# Interface edits in a nanobody designed against a TerB family protein

The target was a TerB family tellurite resistance protein: MSTRKEKLSILSEMIAFARVDNTIKDEEYVFLQSVAQQLDVDEETFDSLFNEKVEHIIPKSQADRILQFHRLVLLMNVDNKQDLLEISRIHNIGLSMGLPPSAIEQVLSIMHKYPNKIVPPNVLIEIFKAHYN

The starting nanobody, numbered sequentially along its chain, was: ELQLVESGGGLVQAGGSLTVSCAASGSISNMLYIGWSRQAPGKERELVAEILSGGFISYADTVKGRFTISRDNAKNTLYLQMNSLKPEDTAMYYCAAAAKVGRRRRVYNYWGQGTQVTVSG

A model of the two together, with the target as the first chain:
Amino acid sequence: MSTRKEKLSILSEMIAFARVDNTIKDEEYVFLQSVAQQLDVDEETFDSLFNEKVEHIIPKSQADRILQFHRLVLLMNVDNKQDLLEISRIHNIGLSMGLPPSAIEQVLSIMHKYPNKIVPPNVLIEIFKAHYN
Amino acid sequence: ELQLVESGGGLVQAGGSLTVSCAASGSISNMLYIGWSRQAPGKERELVAEILSGGFISYADTVKGRFTISRDNAKNTLYLQMNSLKPEDTAMYYCAAAAKVGRRRRVYNYWGQGTQVTVSG
């Protein structure tokens, strides 16, 4: 159960990931708006996150950390293009949340097997469960 | 220029199912987002379901698990399958698409005329 501060931290991290030279691709912006809606963050608050710092909060549960990692992978893949810098950044973010390096690498490897590089949530969960055991 | 025409609305009993369709006059695969919104009498239009560029699908909480959005790019057609319908789902259902993002809010550039869905009981 996420608090409002946690929801704002989630979005702020995603905005920072998407931003390159103070710009965000249209496809990324639309995805971010959808995540804000899913988190019940209104449009005015969402837009304010582009210019305001919020407290950074690492999700407390492993499930929430995996979910945030998944959001970032989806965000990276919205235009079906990749670059090595984005992959490296996602890898580092996953590590900073304490996710297993081997599971991170497996997700980033297998995503190409799925339409639009959208890894199903159940596949994601099974990968992480295998690497924790 | 892009024309969107909804069809398939009608009267359905509570608990029933209905599929509405949206025929586009041109390609919908290049849109930033395309989806369904609805407007009940006396209420503001609300987003129901959408498909984003890149294929990601999202739903309003009020319809999750009951509604399924899909598209057939070869036919330039968007669908909304509605199951377990409730009287509060009664609304005019609109197909909409966007080729560009609005600065501070979601903006749809193209809208259909709507198709009425009425759920009795």
């Amino acid at each position: 159960m996420s608090t409002r501060k946690e929801k704002l931290s989630i979005l702020s991290e995603m905005i920072a990931f998407a931003r390159v030279d103070n710009t965000i691709k249209d496809e990324e912006y639309v995805f971010l708006q959808s995540v804000a809606q899913q988190l019940d963050v209104d449009e005015e608050t969402f837009d304010s996150l582009f210019n305001e710092k919020v407290e950074h909060i690492i999700p407390k549960s492993q499930a929430d950390r995996i979910l945030q990692f998944h959001r970032l992978v989806l965000l990276m893949n919205v235009d079906n293009k990749q670059d090595l810098l984005e992959i490296s950044r996602i890898h580092n973010i996953g590590l900073s949340m304490g996710l297993p390096p081997s599971a991170i690498e497996q997700v980033l490897s297998i995503m190409h097997k799925y339409p639009n590089k959208i890894v199903p949530p159940n596949v994601l969960i099974e990968i992480f469960k295998a690497h924790y055991n | 220029e892009l024309q969107l025409v909804e069809s398939g609305g009608g009267l359905v009993q509570a608990g029933g199912s209905l599929t509405v369709s949206c025929a586009a006059s041109g390609s919908i695969s290049n849109m930033l987002y395309i989806g369904w919104s609805r407007q009940a009498p006396g209420k503001e239009r609300e987003l129901v379901a959408e498909i984003l560029s890149g294929g990601f699908i999202s739903y309003a909480d009020t319809v999750k698990g009951r509604f399924t959005i899909s598209r057939d790019n070869a036919k330039n057609t968007l669908y909304l399958q509605m199951n377990s319908l409730k009287p509060e789902d009664t609304a005019m259902y609109y197909c909409a698409a966007a080729a560009k993002v609005g600065r501070r809010r979601r903006v749809y550039n193209y809208w259909g005329q709507g198709t009425q869905v009425t759920v009795s009981g």

All structures and effects on binding described here were computed, and none was measured.

## CDR3 and its base

Step 1 made the edit V101P in the binder's CDR3, where valine lay against target residues D26 and Y29. The calculation strongly favored it. Proline kept both contacts, and others appeared nearby: the binder's L32 reached target V30, while its R104 formed a backbone hydrogen bond to target Q33 and a salt bridge with target D47. Because proline restricts the backbone, it probably held the loop in a shape that suited this helical surface. The variant became the template, meaning the best design so far and the basis for further edits.

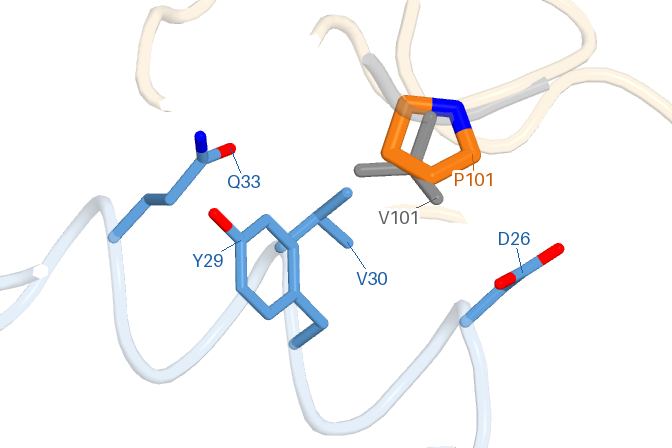
The V101P edit is shown with the old side chain in gray, the new one in orange, and target residues D26, Y29, V30 and Q33 in blue. Throughout, dashed lines are the polar contacts of just the one model drawn; the text counts only contacts that most of the models share.

Step 2 introduced A99D earlier in CDR3, at an alanine with no persistent target contact. The edit was predicted to be tolerated, with essentially no change. Aspartate made no lasting contact either, which may explain why the added charge mattered so little. The template kept A99.

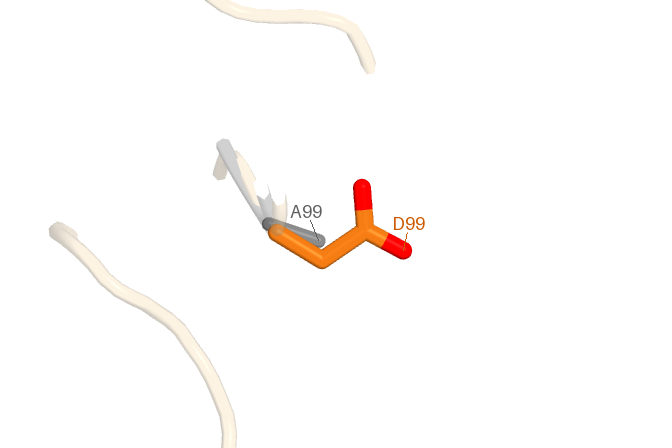
The A99D edit is shown, with no target residue near enough to be drawn.

## The nonpolar contacts of CDR1 and CDR2

In step 3, L32H replaced the CDR1 leucine that rested on target D26, E27 and V30. This was predicted to be severely damaging, and leucine stayed. The variant could not be placed reliably on the target, so its contacts were unknown. A flat, polar imidazole may have been a poor substitute for a branched hydrocarbon that fitted against valine and the carbon portions of the acidic side chains.

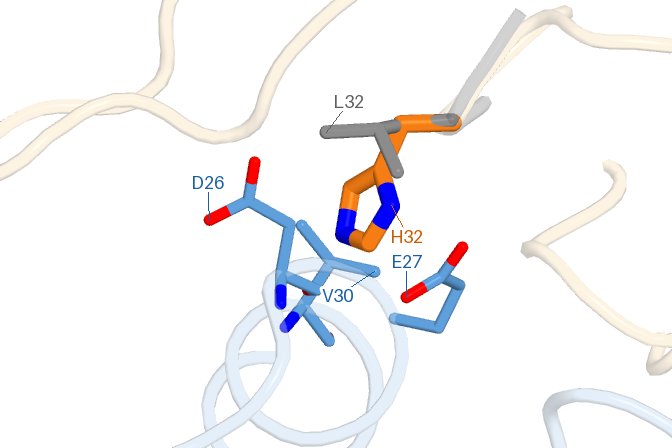
The L32H variant is laid onto the template's pose beside target D26, E27 and V30.

Step 4 tested F56I in CDR2, where the phenylalanine packed against target F31 and L74. The calculation strongly disfavored the edit, which was dropped. No dependable model of the complex emerged. Isoleucine is also hydrophobic, but it is smaller and branches near the backbone, so this patch probably required the reach or flat face of the ring.

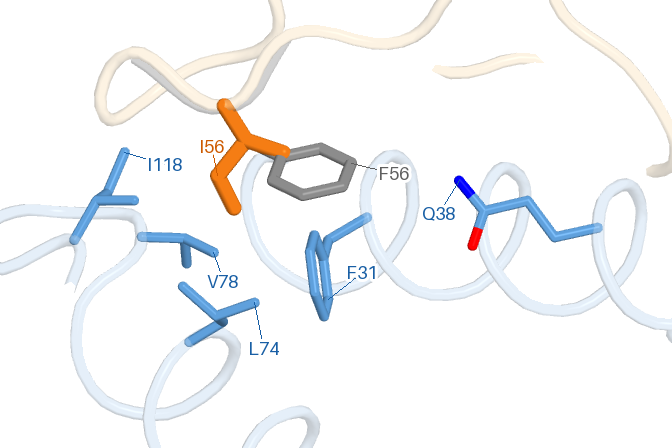
The F56I variant is overlaid on the template's pose with target F31, Q38, L74, V78 and I118.

## The arginine-rich stretch of CDR3

Step 5 combined P101K + R105K. In the template, the proline touched target D26 and Y29, and the arginine lay against target E43. The pair was predicted to be damaging and was not kept. Both lysines retained those contacts, and binder R103 gained a backbone hydrogen bond to target Y29. However, the hydrogen bonds from the binder's R104 backbone to target Q33 and from its R106 to target S34 disappeared. A loop that shifted without its proline would fit this pattern, although the effects of the two edits could not be separated.

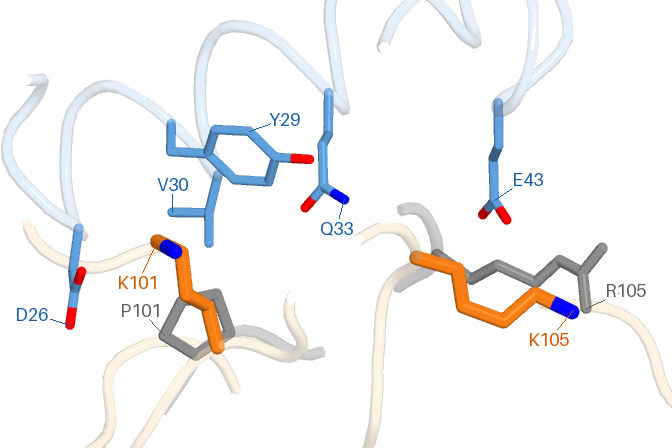
The P101K + R105K edits are shown with target D26, Y29, V30, Q33 and E43.

Step 6 made R106S, at a binder arginine that hydrogen-bonded to target Q33 and S34 and to the backbone of target V30. The predicted damage was large, and the template was unchanged. The model gave no trustworthy arrangement of the two proteins. Serine can form hydrogen bonds, but its short side chain presumably could not span partners that arginine reached with a long arm and several donor groups.

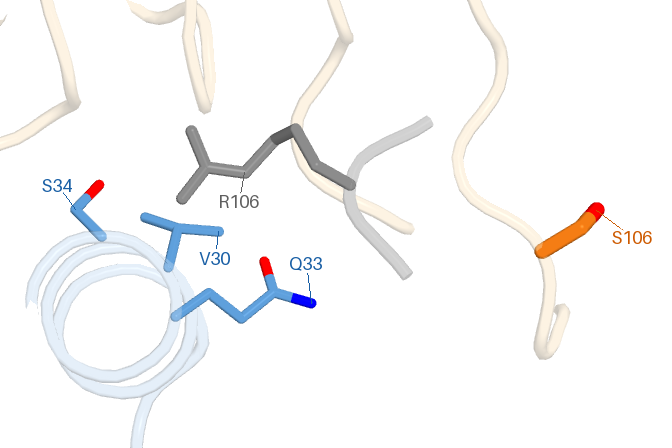
The R106S variant is superimposed on the template's pose near target V30, Q33 and S34.

## The CDR2 turn and positions behind the interface

Step 7 placed G54N in CDR2, where glycine shared a backbone-to-backbone hydrogen bond with V78 in a target loop. The edit was disfavored by the calculation, so glycine remained. Asparagine packed against V78 and made a backbone hydrogen bond to target N116, while binder R103 gained one to target Y29. The original bond to V78 was gone, however. Making room for a side chain may have cost the turn more than the new contacts returned.

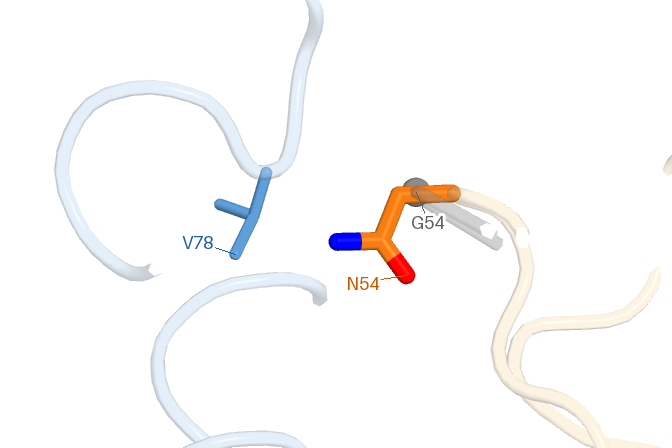
The G54N edit is shown next to target V78.

Step 8 joined a CDR1 edit to a CDR3 edit as I34M + A99D. Neither original residue was in regular contact with the target. The combination was predicted to be advantageous and became the template. The new residues also lacked stable target contacts, so the interface offered no direct explanation. Since A99D alone had been neutral, methionine probably contributed, by itself or together with aspartate, perhaps through packing beneath the binder's loops.

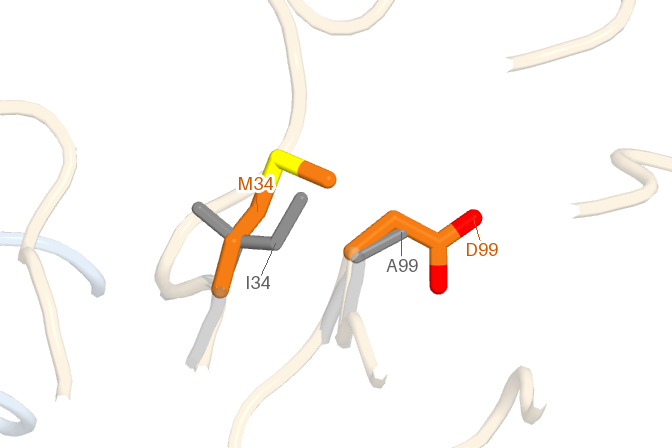
The I34M + A99D edits are shown, with no target residue within drawing distance.

## The CDR2 rim and the CDR3 contacts

Step 9 paired E50S + R104K. The CDR2 glutamate only grazed target S34, whereas the CDR3 arginine packed against target D47 and formed a salt bridge with it. The calculation weighed heavily against this pair, and it was set aside. Serine had no consistent target contact, and lysine still touched D47 but without the salt bridge. Keeping a positive charge therefore did not preserve the modelled ion pair, possibly because it relied on arginine's broad guanidinium group. The loss of binder E50 could also have contributed.

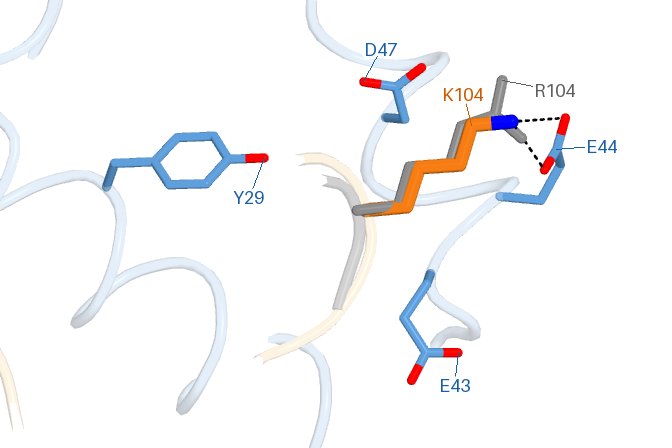
The R104K edit is shown with target Y29, E43, E44 and D47.

In step 10 the edits were G54L + R106N. In this template the glycine lightly touched target V78, N116 and I118, and the arginine retained its hydrogen bonds to target V30, Q33 and S34. Together the edits were predicted to be highly damaging, and neither was retained. The binder's position on the target became uncertain. Crowding at the turn and a shorter hydrogen-bond donor in CDR3 were both plausible causes, in line with steps 7 and 6, respectively.

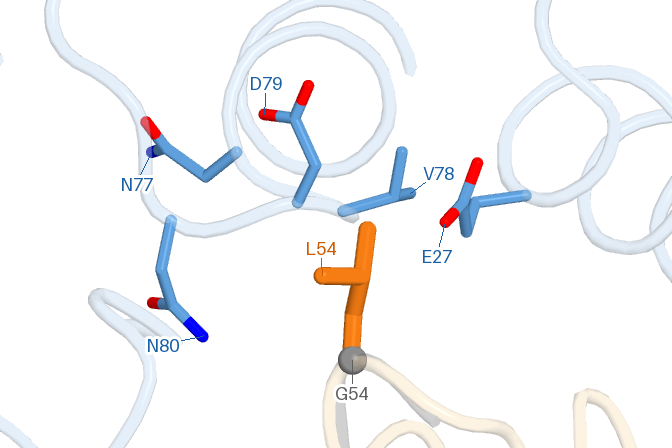
The G54L edit is laid onto the template's pose among target E27, N77, V78, D79 and N80.

Step 11 introduced S58K at a CDR2 serine that just brushed target Q38. It was strongly disfavored by the calculation, leaving the template as it was. No reliable complex was obtained, and the serine's slight contact did little to explain so large an effect. Lysine's length or charge may have been hard to accommodate at this edge of the interface.

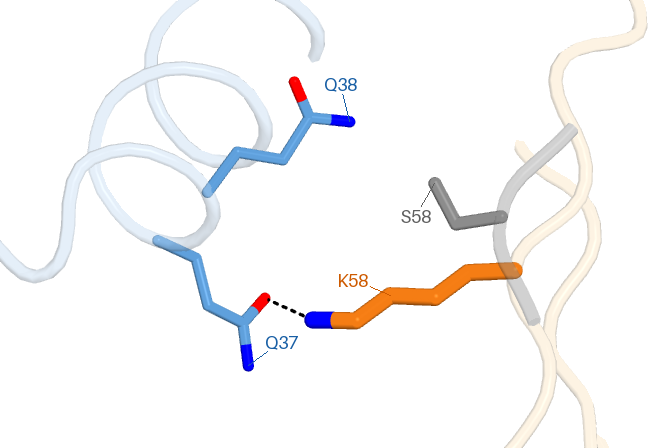
The S58K edit is shown beside target Q37 and Q38.

Step 12 applied P101E + R104K, replacing the proline that sat on target D26 and Y29 and the arginine that paired with target D47. Severe damage was predicted, and both edits were discarded. The variant had no well-defined placement on the target. Glutamate would have removed the backbone restraint and brought a negative charge near target D26, while lysine may again have failed to form the salt bridge. Either or both could have been responsible.

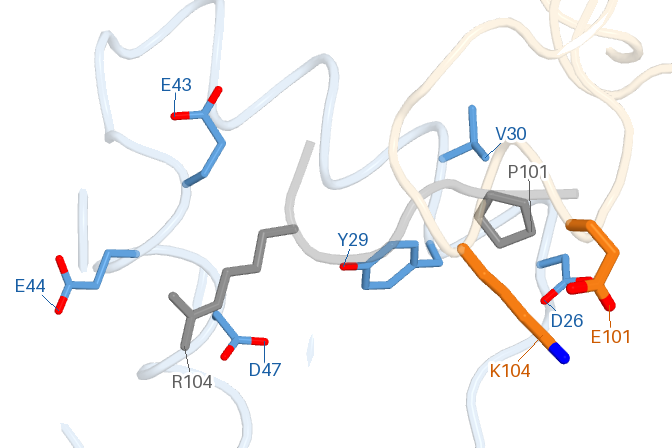
The P101E + R104K variant is overlaid on the template's pose with target D26, Y29, V30, E43, E44 and D47.

Step 13 made S58T, at the same binder serine that lay in marginal contact with target Q38. The calculation favored this edit, and it was carried into the template. Threonine touched Q38 just as lightly, so no new contact accounted for the gain. Its branched side chain may have steadied the local strand while remaining small and uncharged, unlike the lysine of step 11.

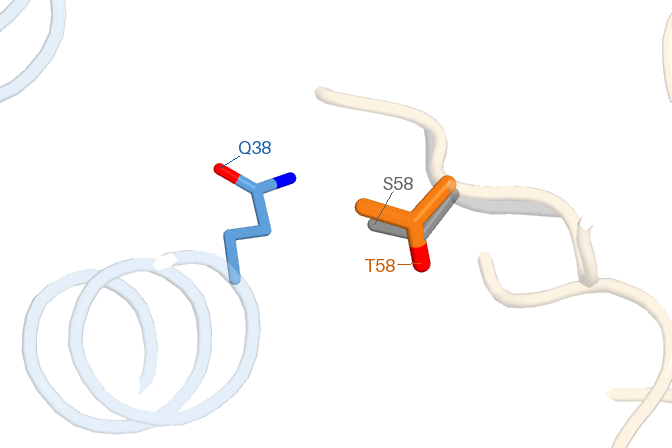
The S58T edit is shown beside target Q38.

Step 14 tested G54N on the updated template, in which the glycine skimmed target V78, N116 and I118. The edit was predicted to be damaging and was not adopted. As in step 7, asparagine lay against V78 and formed a backbone hydrogen bond to N116, but this time binder L52 lost its contact with target V30. This suggested that a side chain at position 54 disturbed the seating of CDR2.

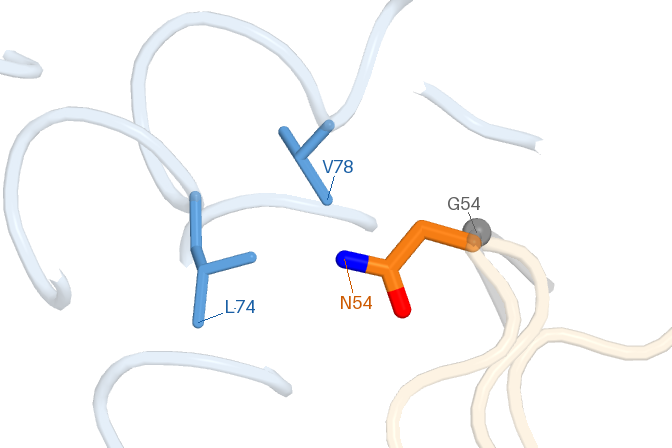
The G54N edit is shown with target L74 and V78.

Step 15 combined P101Y + R104T, at the proline that contacted target D26 and Y29 and the arginine that formed the salt bridge with target D47. The calculation strongly disfavored the pair, and the template stood. The modelled complex was too uncertain for contacts to be assigned. Tyrosine would have added bulk while freeing the backbone, and neutral threonine could not supply an ion pair, but the share due to each edit was unknown.

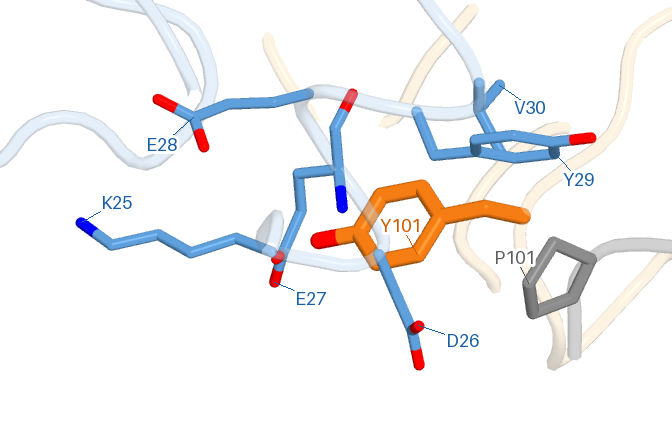
The P101Y edit is superimposed on the template's pose beside target residues K25 through V30.

## The interface as a whole

The best design of the series came from step 13 and carried I34M + S58T + A99D + V101P. It was strongly favored over the starting nanobody, and its interface was predicted with confidence.

Its sequence was: ELQLVESGGGLVQAGGSLTVSCAASGSISNMLYMGWSRQAPGKERELVAEILSGGFITYADTVKGRFTISRDNAKNTLYLQMNSLKPEDTAMYYCAAADKPGRRRRVYNYWGQGTQVTVSG

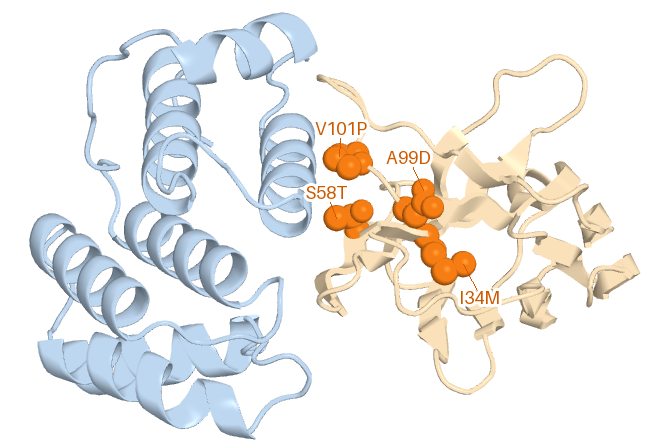
The whole final complex is shown with the target in pale blue, the binder in pale orange, and the side chains that differ from the start as orange spheres.

The predictions favored a binder that covered the target's helical surface with well-fitted hydrophobic side chains. The binder's L32, Y33 and L52 gathered around target V30, its L52 and F56 met target F31, and F56 also reached target L74. Leucine was preferred to histidine at binder position 32, and an aromatic ring to isoleucine at 56. Positions 33 and 52 were not varied.

In CDR3, the calculation favored proline at 101, against target D26 and Y29, and arginine at 106, hydrogen-bonded to target V30, Q33 and S34. The binder's R104 and R105 met the target's acidic D47 and E43, respectively, although the case for arginine at those two positions rested on paired edits. Away from the main contacts, the preferred binder residues were glycine at 54, threonine at 58, and methionine at 34 in the company of aspartate at 99.

The predictions argued against adding a side chain at binder position 54, placing lysine at 58, shortening R106 or giving up P101. Even exchanges within one chemical class fared poorly at the main contacts, which suggested that this target called for the shape and reach of each side chain as well as its charge or hydrophobicity.